Q: What surface does this minibinder cover on its target, a KTSC domain-containing protein from Hyphomicrobiales?

The target sequence is MPSTSISKTDYDPESRVLSVWFVASGKRYEFEGVPPETFAAFRAAFAKGRFFNDHIRNHFRYRRISGDDER

The starting binder is SMSVKDLLRLLDSVINKLYKAIYDDRDPKLIAEAKREAEEAVKIAESYIRYFEANPDKASDDDVFDSADGIDAREEIIELIEMAFEAIKEA

In silico complex, binder last:
């Protein structure tokens, strides 16, 4: 099964914050300054885990959101 | 005596190699080799994390991490371990 590690994403184009939820950990990560065109390419990617690894993980500041992150 | 930078590069390398083997090479022998390498890198990284948990003062002293936001190298290692596990599951 291609790319099951990322269960959910949420992108706010005004703040340019991309939220990513990992299936295995259930953790949410917020990536800052993600251009809209980068999010569009991520959504279109066949291998989303690979795209994330290649174009997002090493390219933007991020923070991990704790388990009570429903704010 | 692997530095934090070397460990991050190792994890990055095994994740990239494994995804390439799965999606580009599509060769069972290359996938199995890359998977084994990723599993070994994860063991090293987990040992590193346990070391920092037991020695928190040494983690802050030893890391030259060129990040403007001051992200803890341990946080980055934990993320890479998760990414490696997900790539391993795809293999």
């Amino acid at each position: 099964m291609p790319s099951t590690s990322i269960s959910k994403t949420d992108y706010d184009p005004e703040s340019r914050v991309l939220s990513v939820w990992f299936v295995a950990s259930g953790k949410r990560y917020e990536f800052e300054g993600v251009p809209p065109e980068t999010f569009a390419a991520f959504r279109a990617a066949f291998a989303k885990g690979r795209f994330f690894n290649d174009h997002i993980r090493n390219h933007f500041r991020y923070r991990r959101i704790s388990g009570d992150d429903e704010r | 005596s692997m530095s934090v930078k070397d460990l991050l590069r190792l994890l990055d390398s095994v994740i990239n190699k494994l995804y390439k083997a799965i999606y580009d090479d599509r060769d069972p022998k290359l996938i199995a080799e890359a998977k084994r390498e990723a599993e070994e890198a994860v063991k090293i990284a987990e040992s590193y994390i346990r070391y920092f948990e037991a020695n928190p003062d040494k983690a802050s002293d030893d890391d030259v991490f060129d990040s403007a936001d001051g992200i803890d190298a341990r946080e980055e290692i934990i993320e890479l371990i998760e990414m490696a596990f997900e790539a391993i599951k795809e293999a």

A: Binder helices 1 and 4 lie across a target helix and neighbouring strands and loops. That surface mixes aromatic residues, including F22, Y29, F52 and Y62, with positively charged R50, R57 and R64. All structures and outcomes here are computed, and none is confirmed by experiment.

Q: Should I expect the binder swap E86M to leave binding intact, or change it?

A: Leave it about intact, by prediction. On helix 4, glutamate rests against target S5, while methionine also reaches I6, F22 and F52. The added contact brings no clear benefit, so the start stays the best design so far.

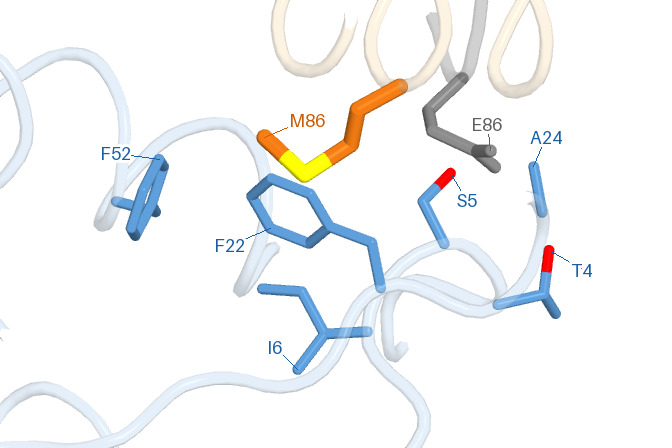
E86M, with the old side chain gray, the new one orange, and target residues including S5, I6, F22 and F52 blue. The close-ups each come from a single predicted structure, whose polar contacts are dashed; the discussion ignores those that don't recur across predictions.

Q: Will the target be bound less tightly after E90K?

A: Yes, far less tightly, in the prediction. Binder E90, near the end of helix 4, only grazes target S3 and T4, yet with lysine the binder cannot be placed reliably. The contacts don't explain this.

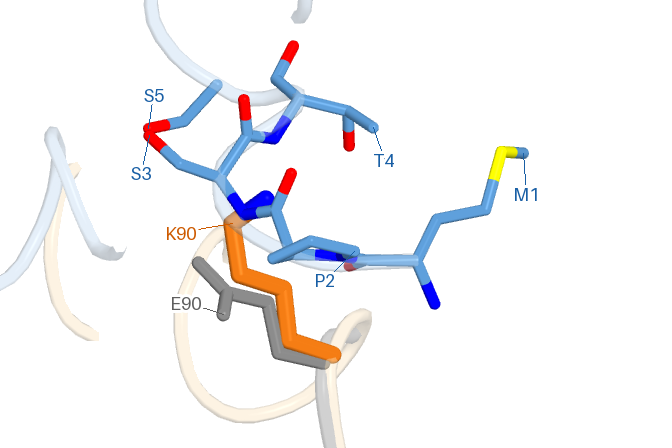
E90K, overlaid on the earlier pose, near target S3 and T4.

Q: How does E90I compare with the best design so far?

A: It probably falls far short, again without a dependable pose. Since both a positive and a hydrophobic replacement fare badly, the glutamate's charge may matter, and it stays.

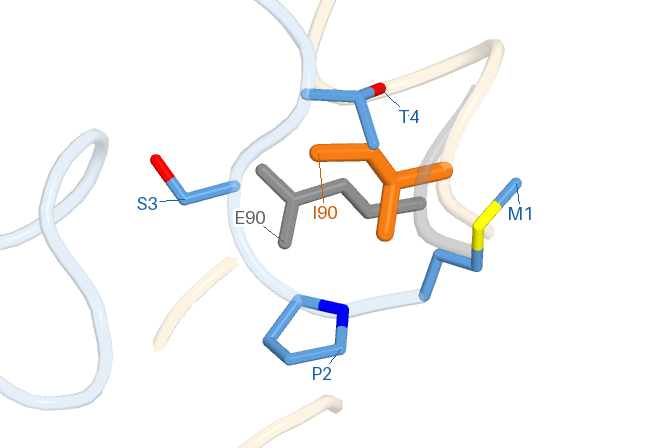
E90I, overlaid on the earlier pose, near target P2, S3 and T4.

Q: Would E75D, I78D and E86M together change binding?

A: Yes, for the better, as modelled, and all are carried forward. On helix 4, D75 keeps the salt bridge to target R64. Binder D78 pairs with target K27, where isoleucine merely brushed R64, and M86 fits against target S5, I6, F22 and G49. E86M alone made little difference, which suggests the aspartates contribute, though neither is isolated.

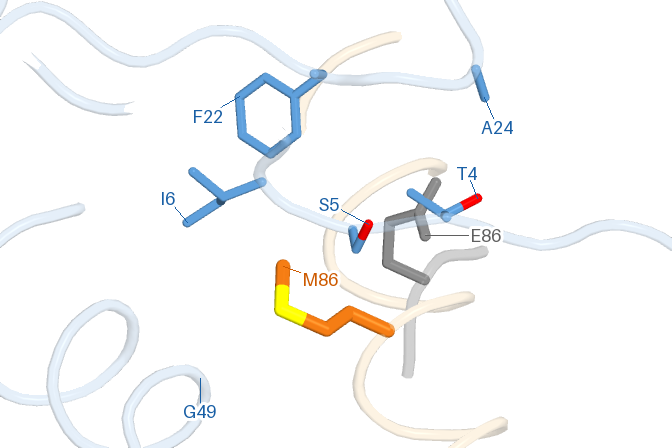
E86M among target S5, I6, F22 and G49.

Q: Does D24T loosen the binder's hold?

A: Yes, a looser hold is predicted. On helix 1, D24 forms a salt bridge with target R50. Uncharged threonine hardly meets that arginine, which likely explains the drop.

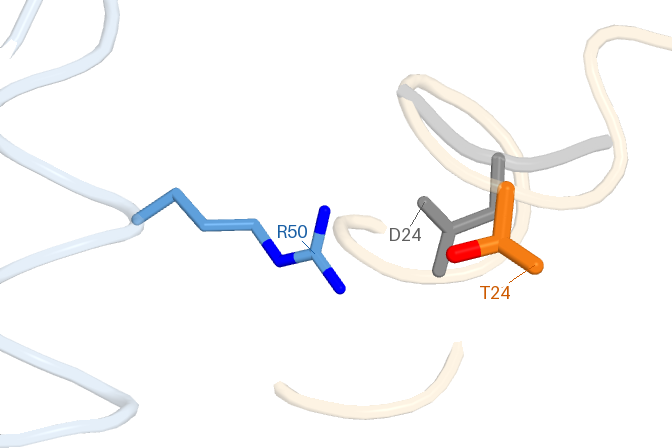
D24T beside target R50.

Q: How does E82L measure up?

A: It probably underperforms the best design so far. On helix 4, E82 lies against target F22 and hydrogen bonds to S25. Leucine keeps the packing but has no polar group for the bond.

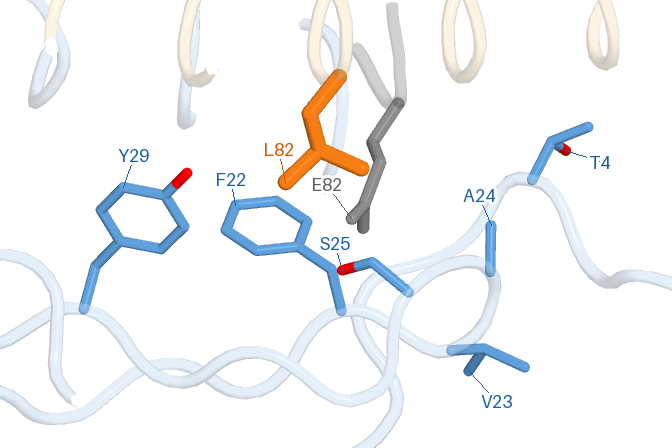
E82L near target F22, S25 and Y29.

Q: Should I expect E82N to alter binding?

A: Yes, expect it to worsen. Asparagine keeps the bond to target S25 but loses contact with F22. Glutamate, which stays, may suit this spot by offering both length and a polar tip.

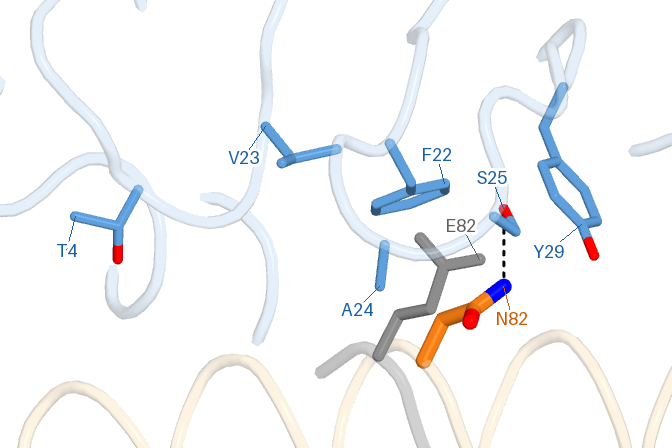
E82N near target F22, S25 and Y29.

Q: Will binding be weaker with Y23Q?

A: Yes, far weaker, as computed. The ring of Y23, on helix 1, leans on target A47 and R50, and glutamine leaves the binder's placement uncertain. A broad, flat side chain may be needed there.

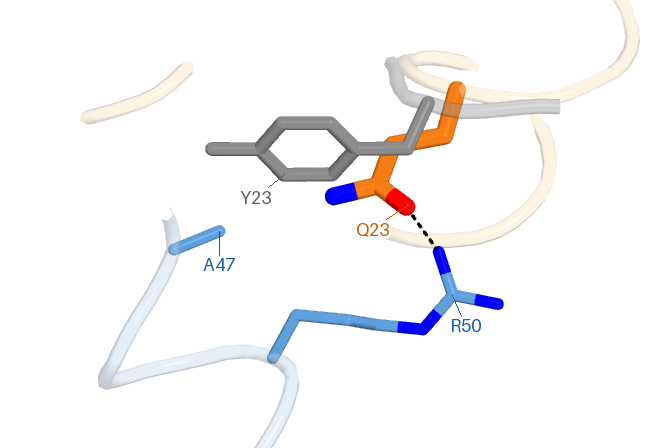
Y23Q beside target A47 and R50.

Q: How does a step combining Y19F, E79K and L80A fare?

A: It probably outperforms the best design so far, and takes its place. Binder F19 covers target G49, R50 and N53 as tyrosine did. Binder K79 gives up a hydrogen bond to target Y62 but reaches F31 and bonds to Y29, N58 and the R57 backbone, despite that arginine's like charge. Binder A80 largely loses leucine's contact with target R57. Elsewhere, binder D69 and E76 engage target R61 and Y62, respectively. No single swap can take the credit.

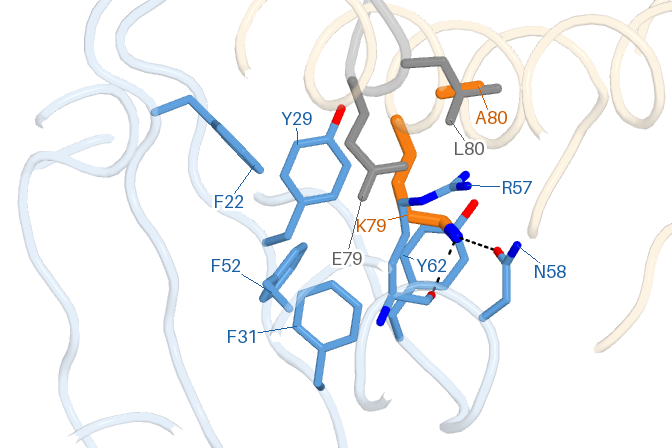
E79K and L80A near target Y29, F31, R57, N58 and Y62.

Q: Would I15V, D75N and E82A leave binding intact?

A: No, they are predicted to make it far worse, with no trustworthy pose. Beforehand, binder I15 skims target N53 and R57, D75 pairs with target R64, and E82 meets target F22, S25 and Y29. Removing both acids plausibly hurts, but the effects cannot be separated.

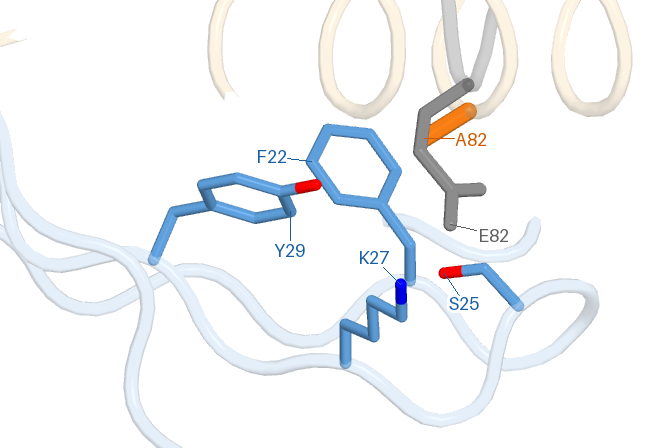
E82A near target F22, S25, K27 and Y29.

Q: Is the target held less tightly after K79F?

A: No, more tightly, by prediction, and the swap is kept. Phenylalanine gives up lysine's hydrogen bonds to target R57 and N58, still touches Y29, F31, R57 and Y62, and adds F22 and F52. A neutral ring likely suits this aromatic pocket and relieves repulsion from R57. The gain comes even though binder D69 loses its salt bridge to target R61, and binder E90 its hold on target S3.

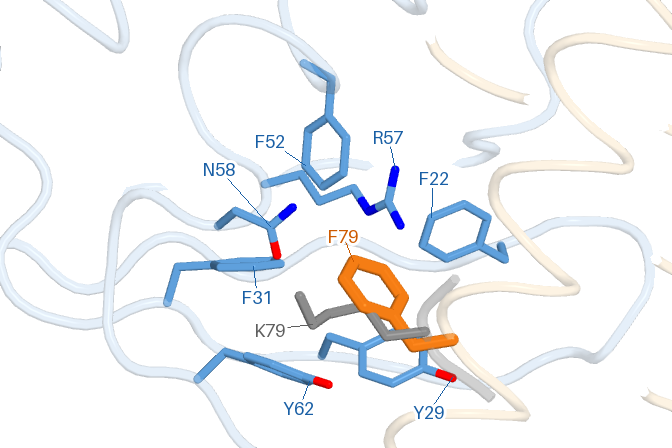
K79F among target F22, Y29, F31, F52, R57 and Y62.

Q: How do D12H, I15E and F79W together compare?

A: They probably underperform by a wide margin, and no convincing pose emerges. Binder D12 had a salt bridge to target R57, I15 lay at the interface's edge, and F79 occupied the pocket. Lost charge pairing or an oversized tryptophan could be responsible, but no swap is isolated.

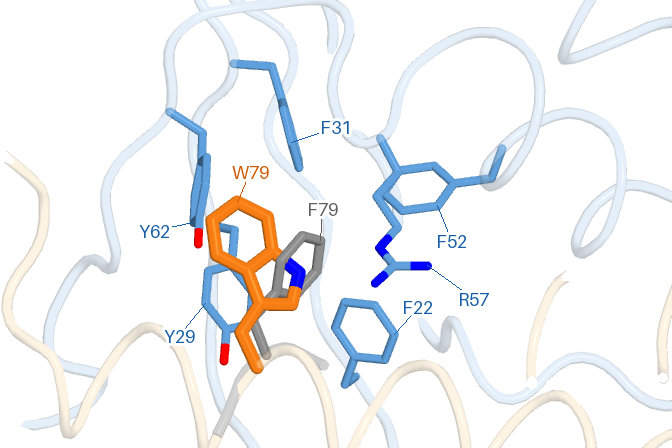
F79W, overlaid on the earlier pose, among target F22, Y29, F31 and F52.

Q: Should M86K, K89Y and E90F change binding?

A: Yes, much for the worse, as modelled, leaving the pose unresolved. Binder K89 and E90 scarcely reach the target, while M86 nestles against target I6 and F22, where a charge may be unwelcome. Position 90 is also sensitive alone, so the cause is uncertain.

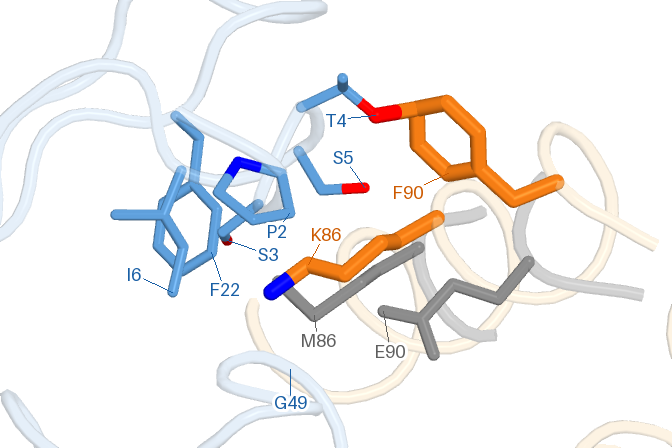
M86K and E90F near target S3, S5, I6, F22 and G49.

Q: Will D24V, D78K and E90N weaken binding?

A: Yes, a large loss is predicted. Binder V24 cannot pair with target R50, and N90 makes no stable contact. Binder K78 loses the bridge to target K27 and sits against like-charged R64, whose bridge to binder D75 also disappears. New contacts elsewhere, including binder D69 with target R61, apparently cannot offset the poorer charge match.

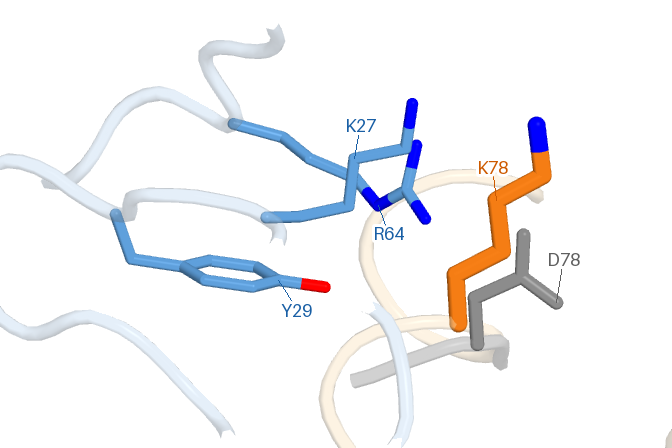
D78K near target K27, Y29 and R64.

Q: How does A80L stand against the best design so far?

A: It probably does better, and is carried forward. The restored leucine presses on target R57, which alanine hardly reached. Binder I15 and N16 also engage that arginine, and binder D12 bonds to target N58. This suggests the earlier step containing L80A improved despite that swap.

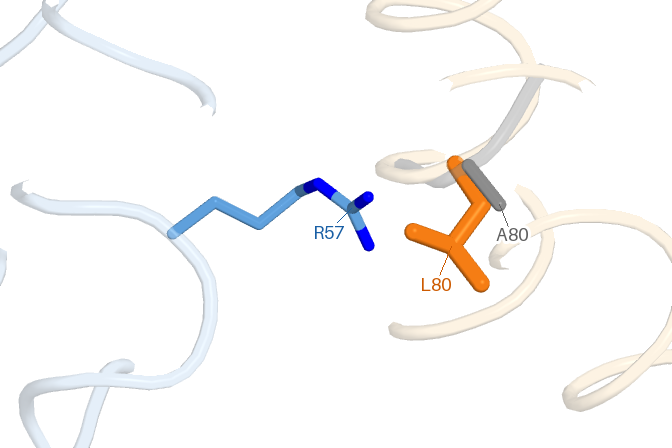
A80L beside target R57.

Q: Would G70D leave binding as it is?

A: Roughly so, by prediction, and it is not adopted. This loop glycine lightly touches target Y62 and R63. Aspartate pairs with target R61 but approaches negatively charged E32, so attraction and repulsion may cancel.

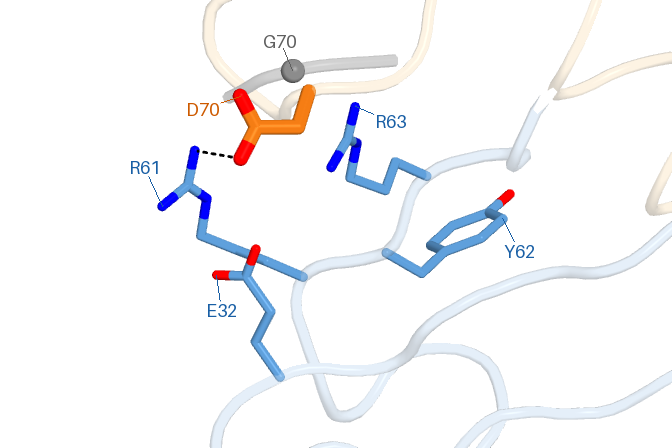
G70D near target E32, R61, Y62 and R63.

Q: Will the target be bound less tightly after D24P?

A: Yes, less tightly, as computed. Proline loses the salt bridge to target R50, and binder D69 slips off target R61. A new backbone hydrogen bond between binder F19 and target R50 seems not to compensate. As with threonine, the missing charge is the likely cause.

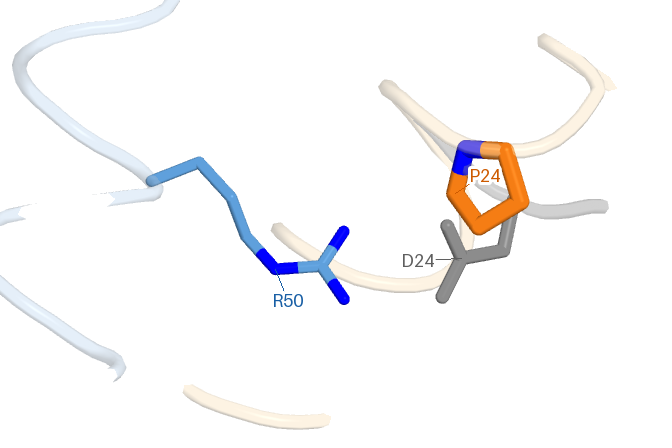
D24P beside target R50.

Q: Which design ranks best overall?

A: The one from the A80L step, which differs from the start by Y19F, E75D, I78D, E79F and E86M. It ranks far above the start, with a confidently predicted interface.

Its sequence is SMSVKDLLRLLDSVINKLFKAIYDDRDPKLIAEAKREAEEAVKIAESYIRYFEANPDKASDDDVFDSADGIDARDEIDFLIEMAFMAIKEA

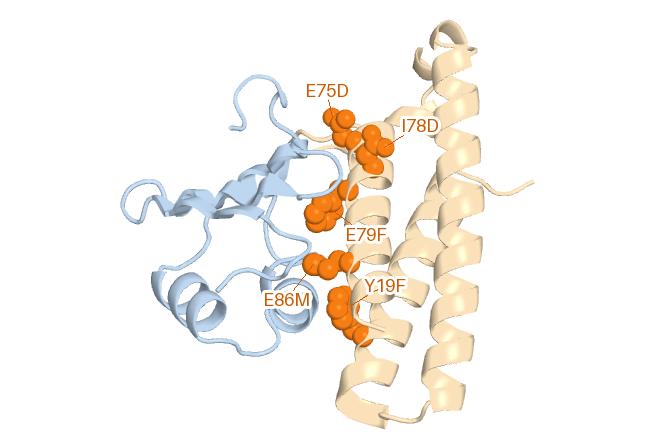
The final complex, with the target pale blue, the binder pale orange, and side chains that differ from the start as orange spheres.

Q: What does this target want from a binder?

A: The predictions favor a hydrophobic centre ringed by acids. On binder helix 4, that means phenylalanine at 79 in the aromatic pocket and leucine at 80 against target R57, with M83 and M86 packing alongside. Binder D12, D24, D75 and D78 pair with target R57, R50, R64 and K27, respectively, though only D24 is tested alone. Rings at binder 19 and 23 cover the area around target R50, and glutamate at 82 supplies both packing and a hydrogen bond.

The predictions disfavor stripping those acids, trading the ring at 23 for glutamine, or shrinking 80 to alanine. Lysine at 78 or 86 and tryptophan at 79 are suspect, but only from combined swaps. They also favor keeping binder E90, although its contacts don't show why.